# Shaping a minibinder for the UPF0145 protein AciPR4_3146

A phenylalanine sits among the greasy side chains of a helix in the bacterial UPF0145 protein AciPR4_3146, with charged residues nearby. This surface is the target for a helical minibinder of 93 residues.

Target sequence: METGMVTTGLELPGFRIVRSLGIVRGIVVRSRSVFGTLGASLQTMIGGDITLYTDLCEKTREDAFRRMAQHGVEHGANAIIGMRYDANELMQGVTEVLAYGTAVYVEKI

Starting binder: SPYAVFERLARVPREYIEAGSSAAIEAESVAYVVYVMEKHVREGKVSLRNVLLGFRIGLRGWIENVEAAPPPNQDTLELYRRLLKIVEDELAN

This is the structural model for those sequences.
């Protein structure tokens, strides 16, 4: 599924929704202590021009997004609407990163 | 290849993830760190040596803290000790 076929909106310009295929999601669980402790020692050695924590967060969200898109493809979707990210502390030091949306099949207008 | 060490570093956490180890969450998190650091080294933004030094400092400190907090998670200790050995061996060459 192409990135341009995933939107936070409820419709895709130039397409009509033919079928709604249910909610899809991608989940990544991460350790705060690994990112915090190992990230700090790495940041010290690599210098201030690299935004290590931002890059780690981006990679985590990219993986959650990819897992959500794959879940959609497995259900016959070619698009996802109402897409959102969320993050929650599951337990001490453990974070869930979630990507979710409504899987749909769309046709060009 | 000068980047072969990242392949070895990435393989270790994969074993824990695939086994469903009690350290799988830590292993997944380490895998993200390895991926991001390899990317920056390949892009020429940071030297491999500085990345390895950062890994060594962090892993040594983490192992010491986990060992001091009984009972330590043995799978997490094993994960970090294996990673540290790879890093130290590469720095010695």
């Amino acid at each position: 599924m192409e990135t341009g076929m995933v939107t936070t909106g409820l419709e895709l310009p130039g397409f009509r929704i033919v079928r709604s295929l249910g909610i899809v999601r991608g989940i990544v669980v991460r350790s705060r202590s690994v990112f915090g402790t190992l990230g700090a020692s790495l940041q010290t050695m690599i210098g201030g021009d690299i935004t290590l924590y931002t890059d780690l967060c981006e990679k985590t969200r990219e993986d959650a997004f990819r897992r959500m898109a794959q879940h959609g493809v497995e259900h016959g979707a070619n698009a996802i609407i109402g897409m959102r990210y969320d993050a929650n502390e599951l337990m001490q030091g453990v974070t869930e990163v979630l990507a979710y949306g409504t899987a749909v099949y769309v046709e060009k207008i | 290849s000068p980047y072969a060490v990242f392949e070895r570093l990435a393989r270790v956490p994969r074993e824990y993830i695939e086994a469903g180890s009690s350290a799988a969450i830590e292993a997944e998190s380490v895998a993200y760190v390895v991926y991001v650091m390899e990317k920056h080294v390949r892009e020429g933004k940071v030297s491999l040596r500085n990345v390895l030094l950062g890994f060594r400092i962090g892993l040594r400190g983490w192992i010491e803290n986990v060992e001091a907090a009984p009972p330590p998670n043995q799978d997490t200790l094993e994960l970090y000790r294996r990673l540290l050995k790879i890093v130290e061996d590469e720095l010695a060459n």

That phenylalanine is the target's F35, and the binder meets the site with its second and third helices. All structures and binding effects here are computed, not measured. Each trial mutates the working design, the best variant so far, and is compared with it.

## H40→K

What happens when lysine replaces histidine in the binder's second helix? The modelled interaction gets much stronger, and K40 joins the working design. The histidine rests against the target's I50 and hydrogen-bonds to D55. Lysine forms salt bridges with both D49 and D55 and a hydrogen bond to T51, so its long, positive side chain appears well matched to this acidic patch.

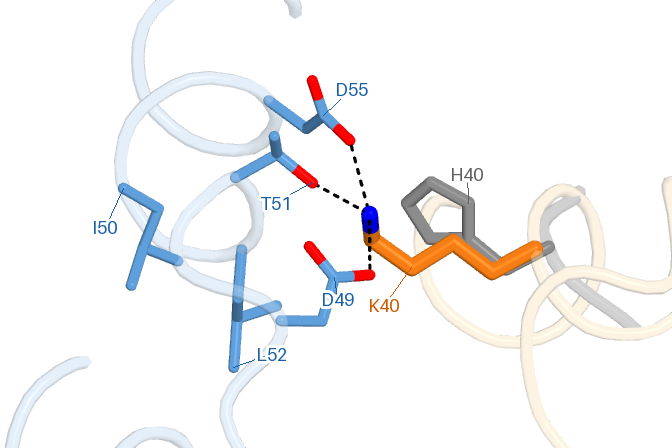
H40→K near target D49, T51 and D55, with the old side chain in gray, the new in orange and target residues in blue. Throughout, dashed lines are the polar contacts of just the one model drawn; the text follows the consensus of the predictions, so the two can differ.

## Y32→R and V33→F

How do arginine and phenylalanine fare together midway along that helix? They make the modelled interaction much weaker and are dropped. Beforehand, Y32 touches target residues including F35, K59 and D63, while V33 lies against F35 and L56. The mutant cannot be placed reliably on the target, so contacts cannot show which mutation is responsible.

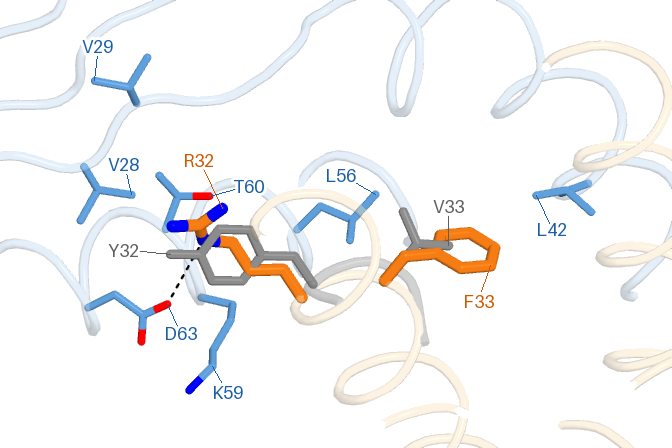
Y32→R and V33→F, with target residues including L42, L56, K59 and D63.

## Y32→T

What if that tyrosine becomes threonine instead? The modelled interaction strengthens, and T32 is kept. It gives up the tyrosine's contacts with target V28, T60 and D63, still touches F35 and K59, and hydrogen-bonds to R30. Binder E28 also gains a salt bridge to R30, suggesting that the smaller residue lets the helix settle more favorably.

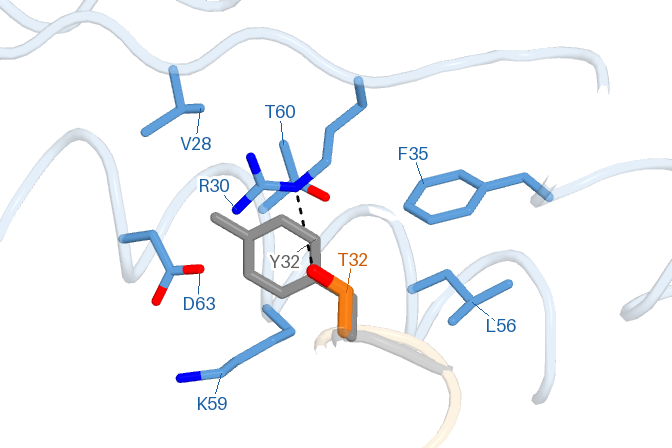
Y32→T, with target residues including R30, F35, K59 and D63.

## E28→K and G58→S

What comes of reversing a charge in the second helix while adding serine to the third? The result is a much weaker modelled interaction, so neither stays. Lysine loses the glutamate's salt bridges to target R30 and R67. Serine hydrogen-bonds to target S41, as the glycine backbone did, but needs more room. Charge repulsion, crowding or both could be at work.

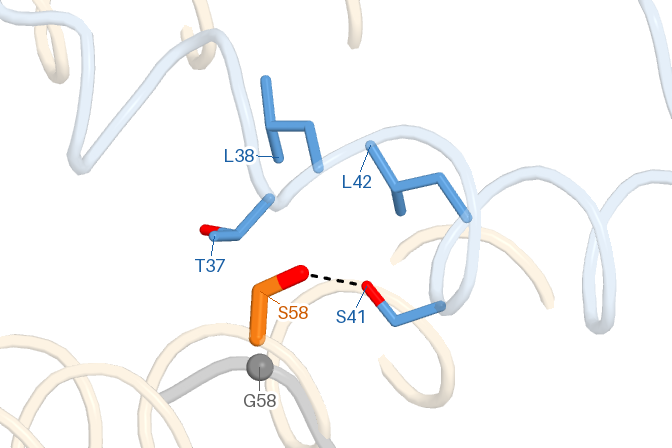
G58→S beside target T37, L38, S41 and L42.

## I57→P

How does the third helix respond to proline? The modelled interaction weakens sharply, and I57 remains. Isoleucine lies against target S41 and M45, whereas proline only grazes S41. Proline also lacks the backbone hydrogen that helices use for bonding, so it may distort this stretch.

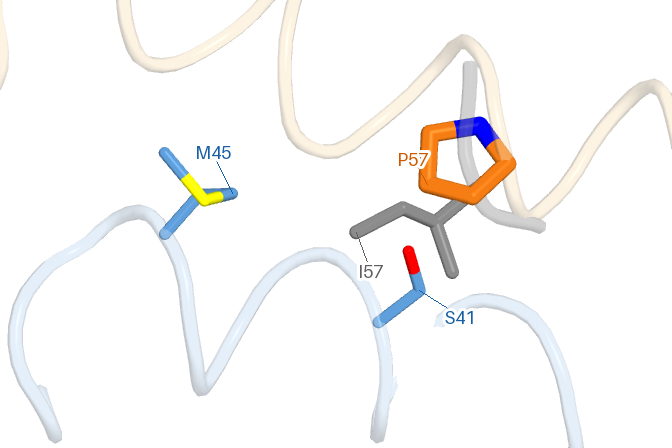
I57→P beside target S41 and M45.

## N65→Q

Does lengthening an amide farther along the third helix matter? The modelled interaction is essentially unchanged, and N65 stays. Neither side chain keeps a steady contact with the target, which probably explains the indifference, although binder V33 and F55 lose touch with target L38.

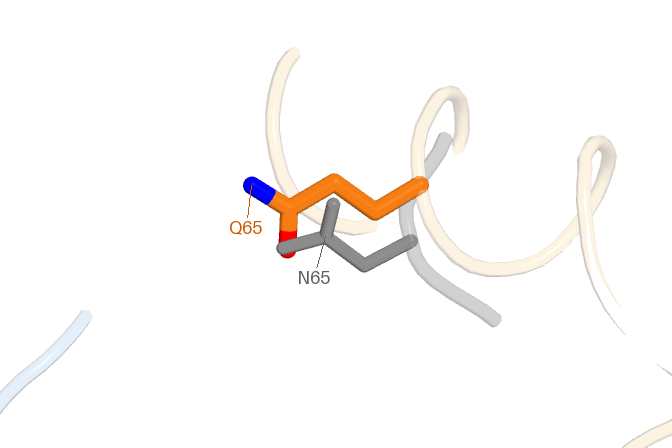
N65→Q, with no target residue near enough to draw.

## V33→F

What does phenylalanine at position 33 do alone? It leaves the modelled interaction much weaker and is set aside. Valine fits against target F35, L38 and L56, and the ring adds V34, G39 and L42. However, binder E28 and T32 both lose their bonds to target R30, so the added bulk may push the helix out of position.

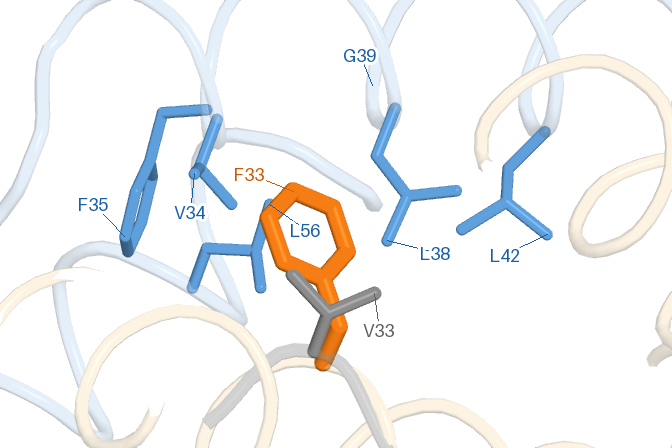
V33→F among target V34, F35, L38, G39, L42 and L56.

## S29→F and V30→L

And if two neighbors in the second helix grow larger? The modelled interaction becomes far weaker, and both mutations are discarded. Phenylalanine still touches target V34 and F35 but cannot make serine's hydrogen bond to the S31 backbone. Binder position 30 only brushes the target with either residue. The lost bond is a plausible cause, though neither mutation is tested alone.

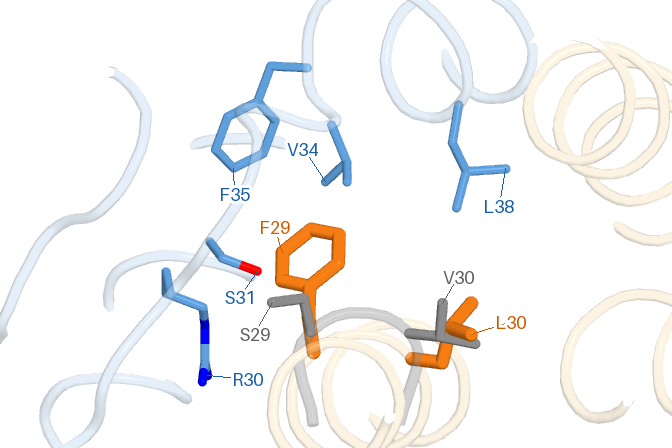
S29→F and V30→L near target R30, S31, V34, F35 and L38.

## E28→A

What follows from trimming the glutamate at position 28 to alanine? The modelled interaction holds about level, and the working design keeps E28. The salt bridges to target R30 and R67 disappear, leaving faint contact with V29 and R30. These bridges seem to add little overall, perhaps because water satisfies the charges almost as well.

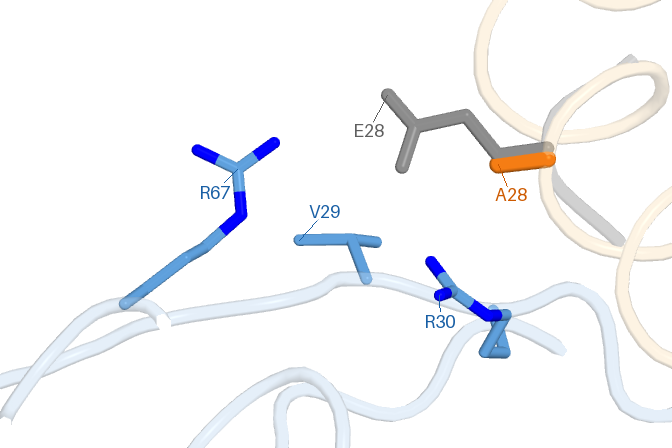
E28→A near target V29, R30 and R67.

## N50→D

How does aspartate compare with asparagine early in the third helix? There is no appreciable change in the modelled interaction, so N50 stays. Aspartate still rests on target M45 but cannot donate asparagine's hydrogen bond to its backbone. That bond appears dispensable.

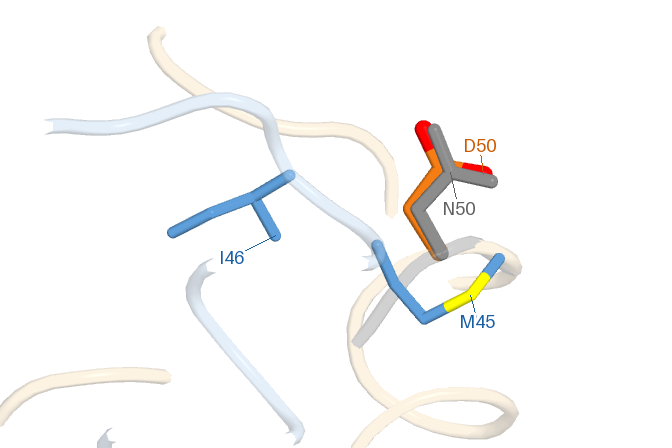
N50→D beside target M45 and I46.

## W62→L and Y80→F

What about leucine in the third helix together with phenylalanine in the fourth? The modelled interaction gets stronger, and both are carried forward. Tryptophan touches only target T37, while leucine reaches V34, T37 and L38. F80 settles against target V34, which the tyrosine hardly reached. Closer hydrophobic packing is a likely reason, but the credit belongs to the pair.

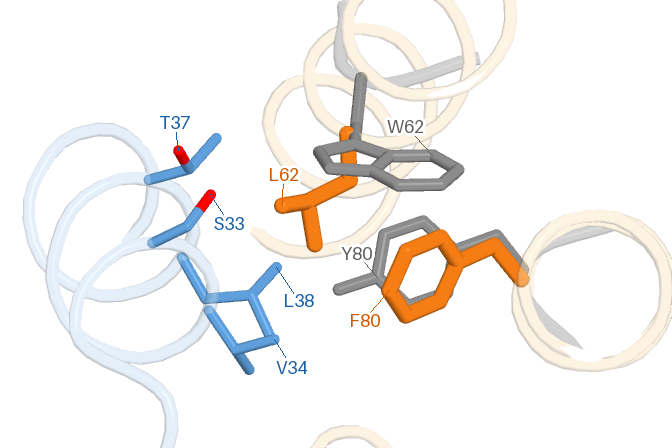
W62→L and Y80→F near target S33, V34, T37 and L38.

## L53→V and L62→Y

Suppose two leucines of the third helix become valine and tyrosine: what changes? The modelled interaction stays about the same, and both leucines are retained. Valine preserves the contact with target M45. Tyrosine keeps target V34 and T37 and trades L38 for S33, apparently an even exchange.

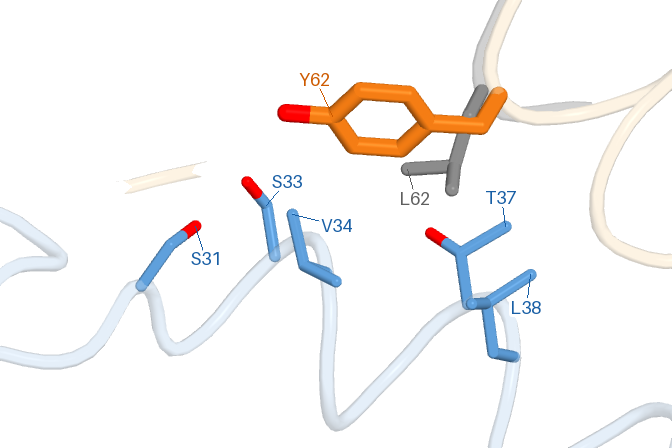
L62→Y, with target residues including S33, V34, T37 and L38.

## G54→H

What does histidine do in place of this third-helix glycine? It weakens the modelled interaction, so G54 stays. The backbone hydrogen bond to target S41 survives, and the ring adds contacts with S41, L42 and M45. Elsewhere, binder K40 loses its salt bridge to target D49, and binder M37 loses target I46. Making room for the ring may cost more than it returns.

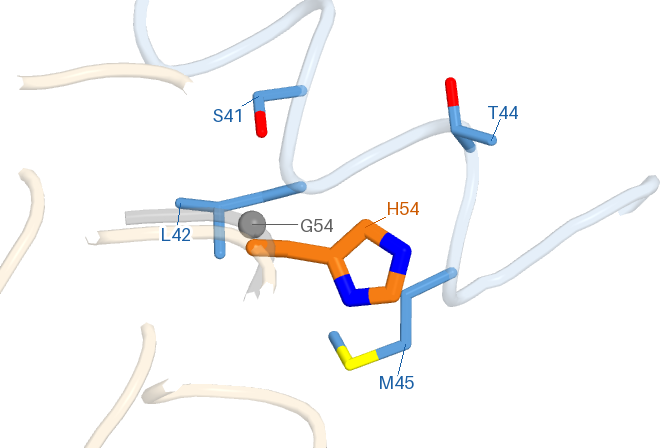
G54→H beside target S41, L42, T44 and M45.

## V46→D and G58→S

How does serine at 58 fare alongside aspartate in the loop between the second and third helices? The modelled interaction is much weaker, and neither is adopted. Aspartate puts a charge against the target's greasy I46, where valine was a natural partner. Serine bonds to target S41 and the T37 backbone and presses on L38. Both variants containing S58 fare poorly, but neither isolates it.

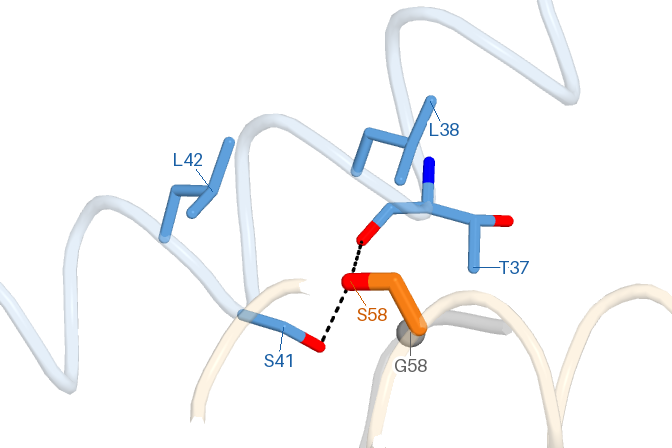
G58→S among target T37, L38, S41 and L42.

## E28→K and K40→T

What if the second helix gains a lysine at 28 and exchanges the one at 40 for threonine? The modelled interaction gets weaker, leaving the working design as it is. Threonine scarcely reaches target D55 and loses the bonds to D49, T51 and D55, while K28 forfeits the bridges to target R30 and R67. The earlier single mutations point toward the loss of K40, though charge reversal may contribute.

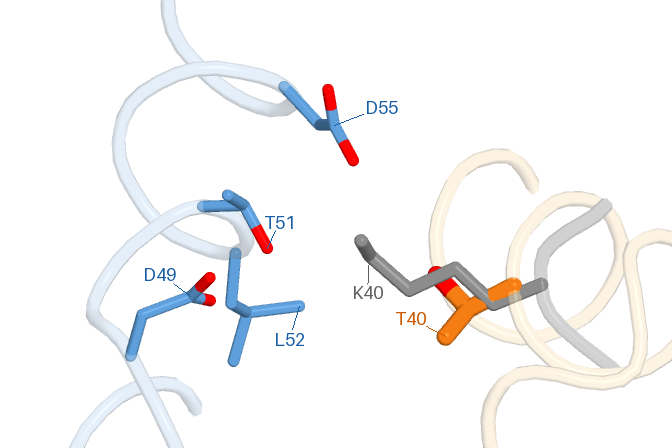
K40→T near target D49, T51, L52 and D55.

## F55→L

What is the effect of swapping this third-helix ring for leucine? The modelled interaction is about as strong as before, and F55 stays. Leucine keeps the contact with target L42 and gives up L38, suggesting that a smaller hydrophobic residue suffices.

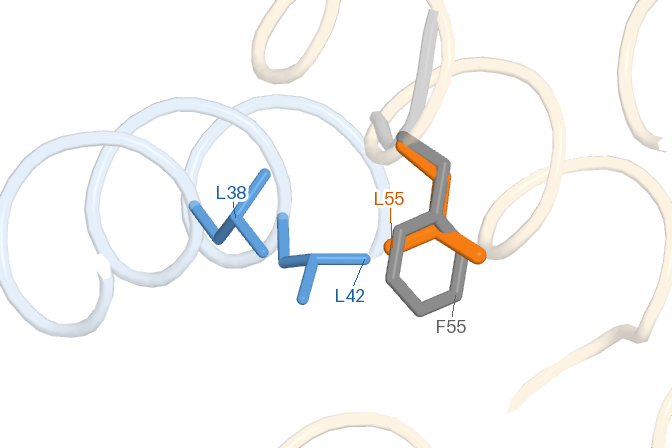
F55→L beside target L38 and L42.

## The resulting design

The best design combines H40→K, Y32→T, W62→L and Y80→F. Its modelled interaction is much stronger than the starting binder's, and its interface is predicted with confidence.

Final binder: SPYAVFERLARVPREYIEAGSSAAIEAESVATVVYVMEKKVREGKVSLRNVLLGFRIGLRGLIENVEAAPPPNQDTLELFRRLLKIVEDELAN

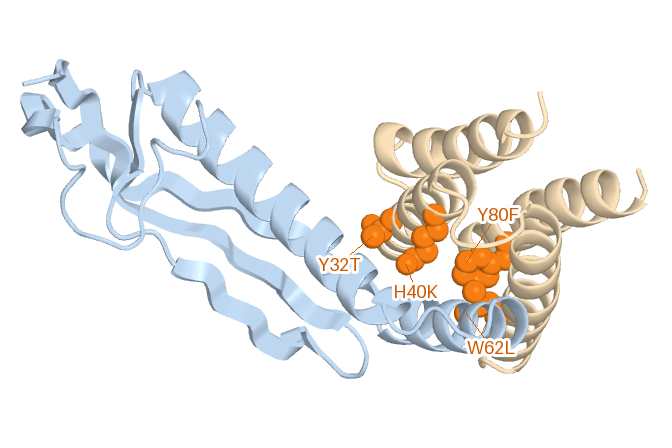
The whole final complex, with the target in pale blue, the binder in pale orange and side chains that differ from the start as orange spheres.

## What this target wants from a binder

Along the binder's second helix, the predictions favor lysine at 40 for the target's D49 and D55, a small polar threonine at 32 for R30, and a compact valine at 33 against F35, L38 and L56. They also favor binder L62 and F80 as a hydrophobic pair around target V34, with I57 covering S41 and M45. Binder positions 28, 50, 55 and 65 each tolerate the single mutation tried.

The predictions argue against proline at binder position 57 and bulky rings at 33 or 54, even when those rings add contacts. Less certainly, because the evidence comes from paired mutations, they favor keeping the binder's hydrogen-bonding S29, hydrophobic V46 and tiny G58, and avoiding a positive charge at 28.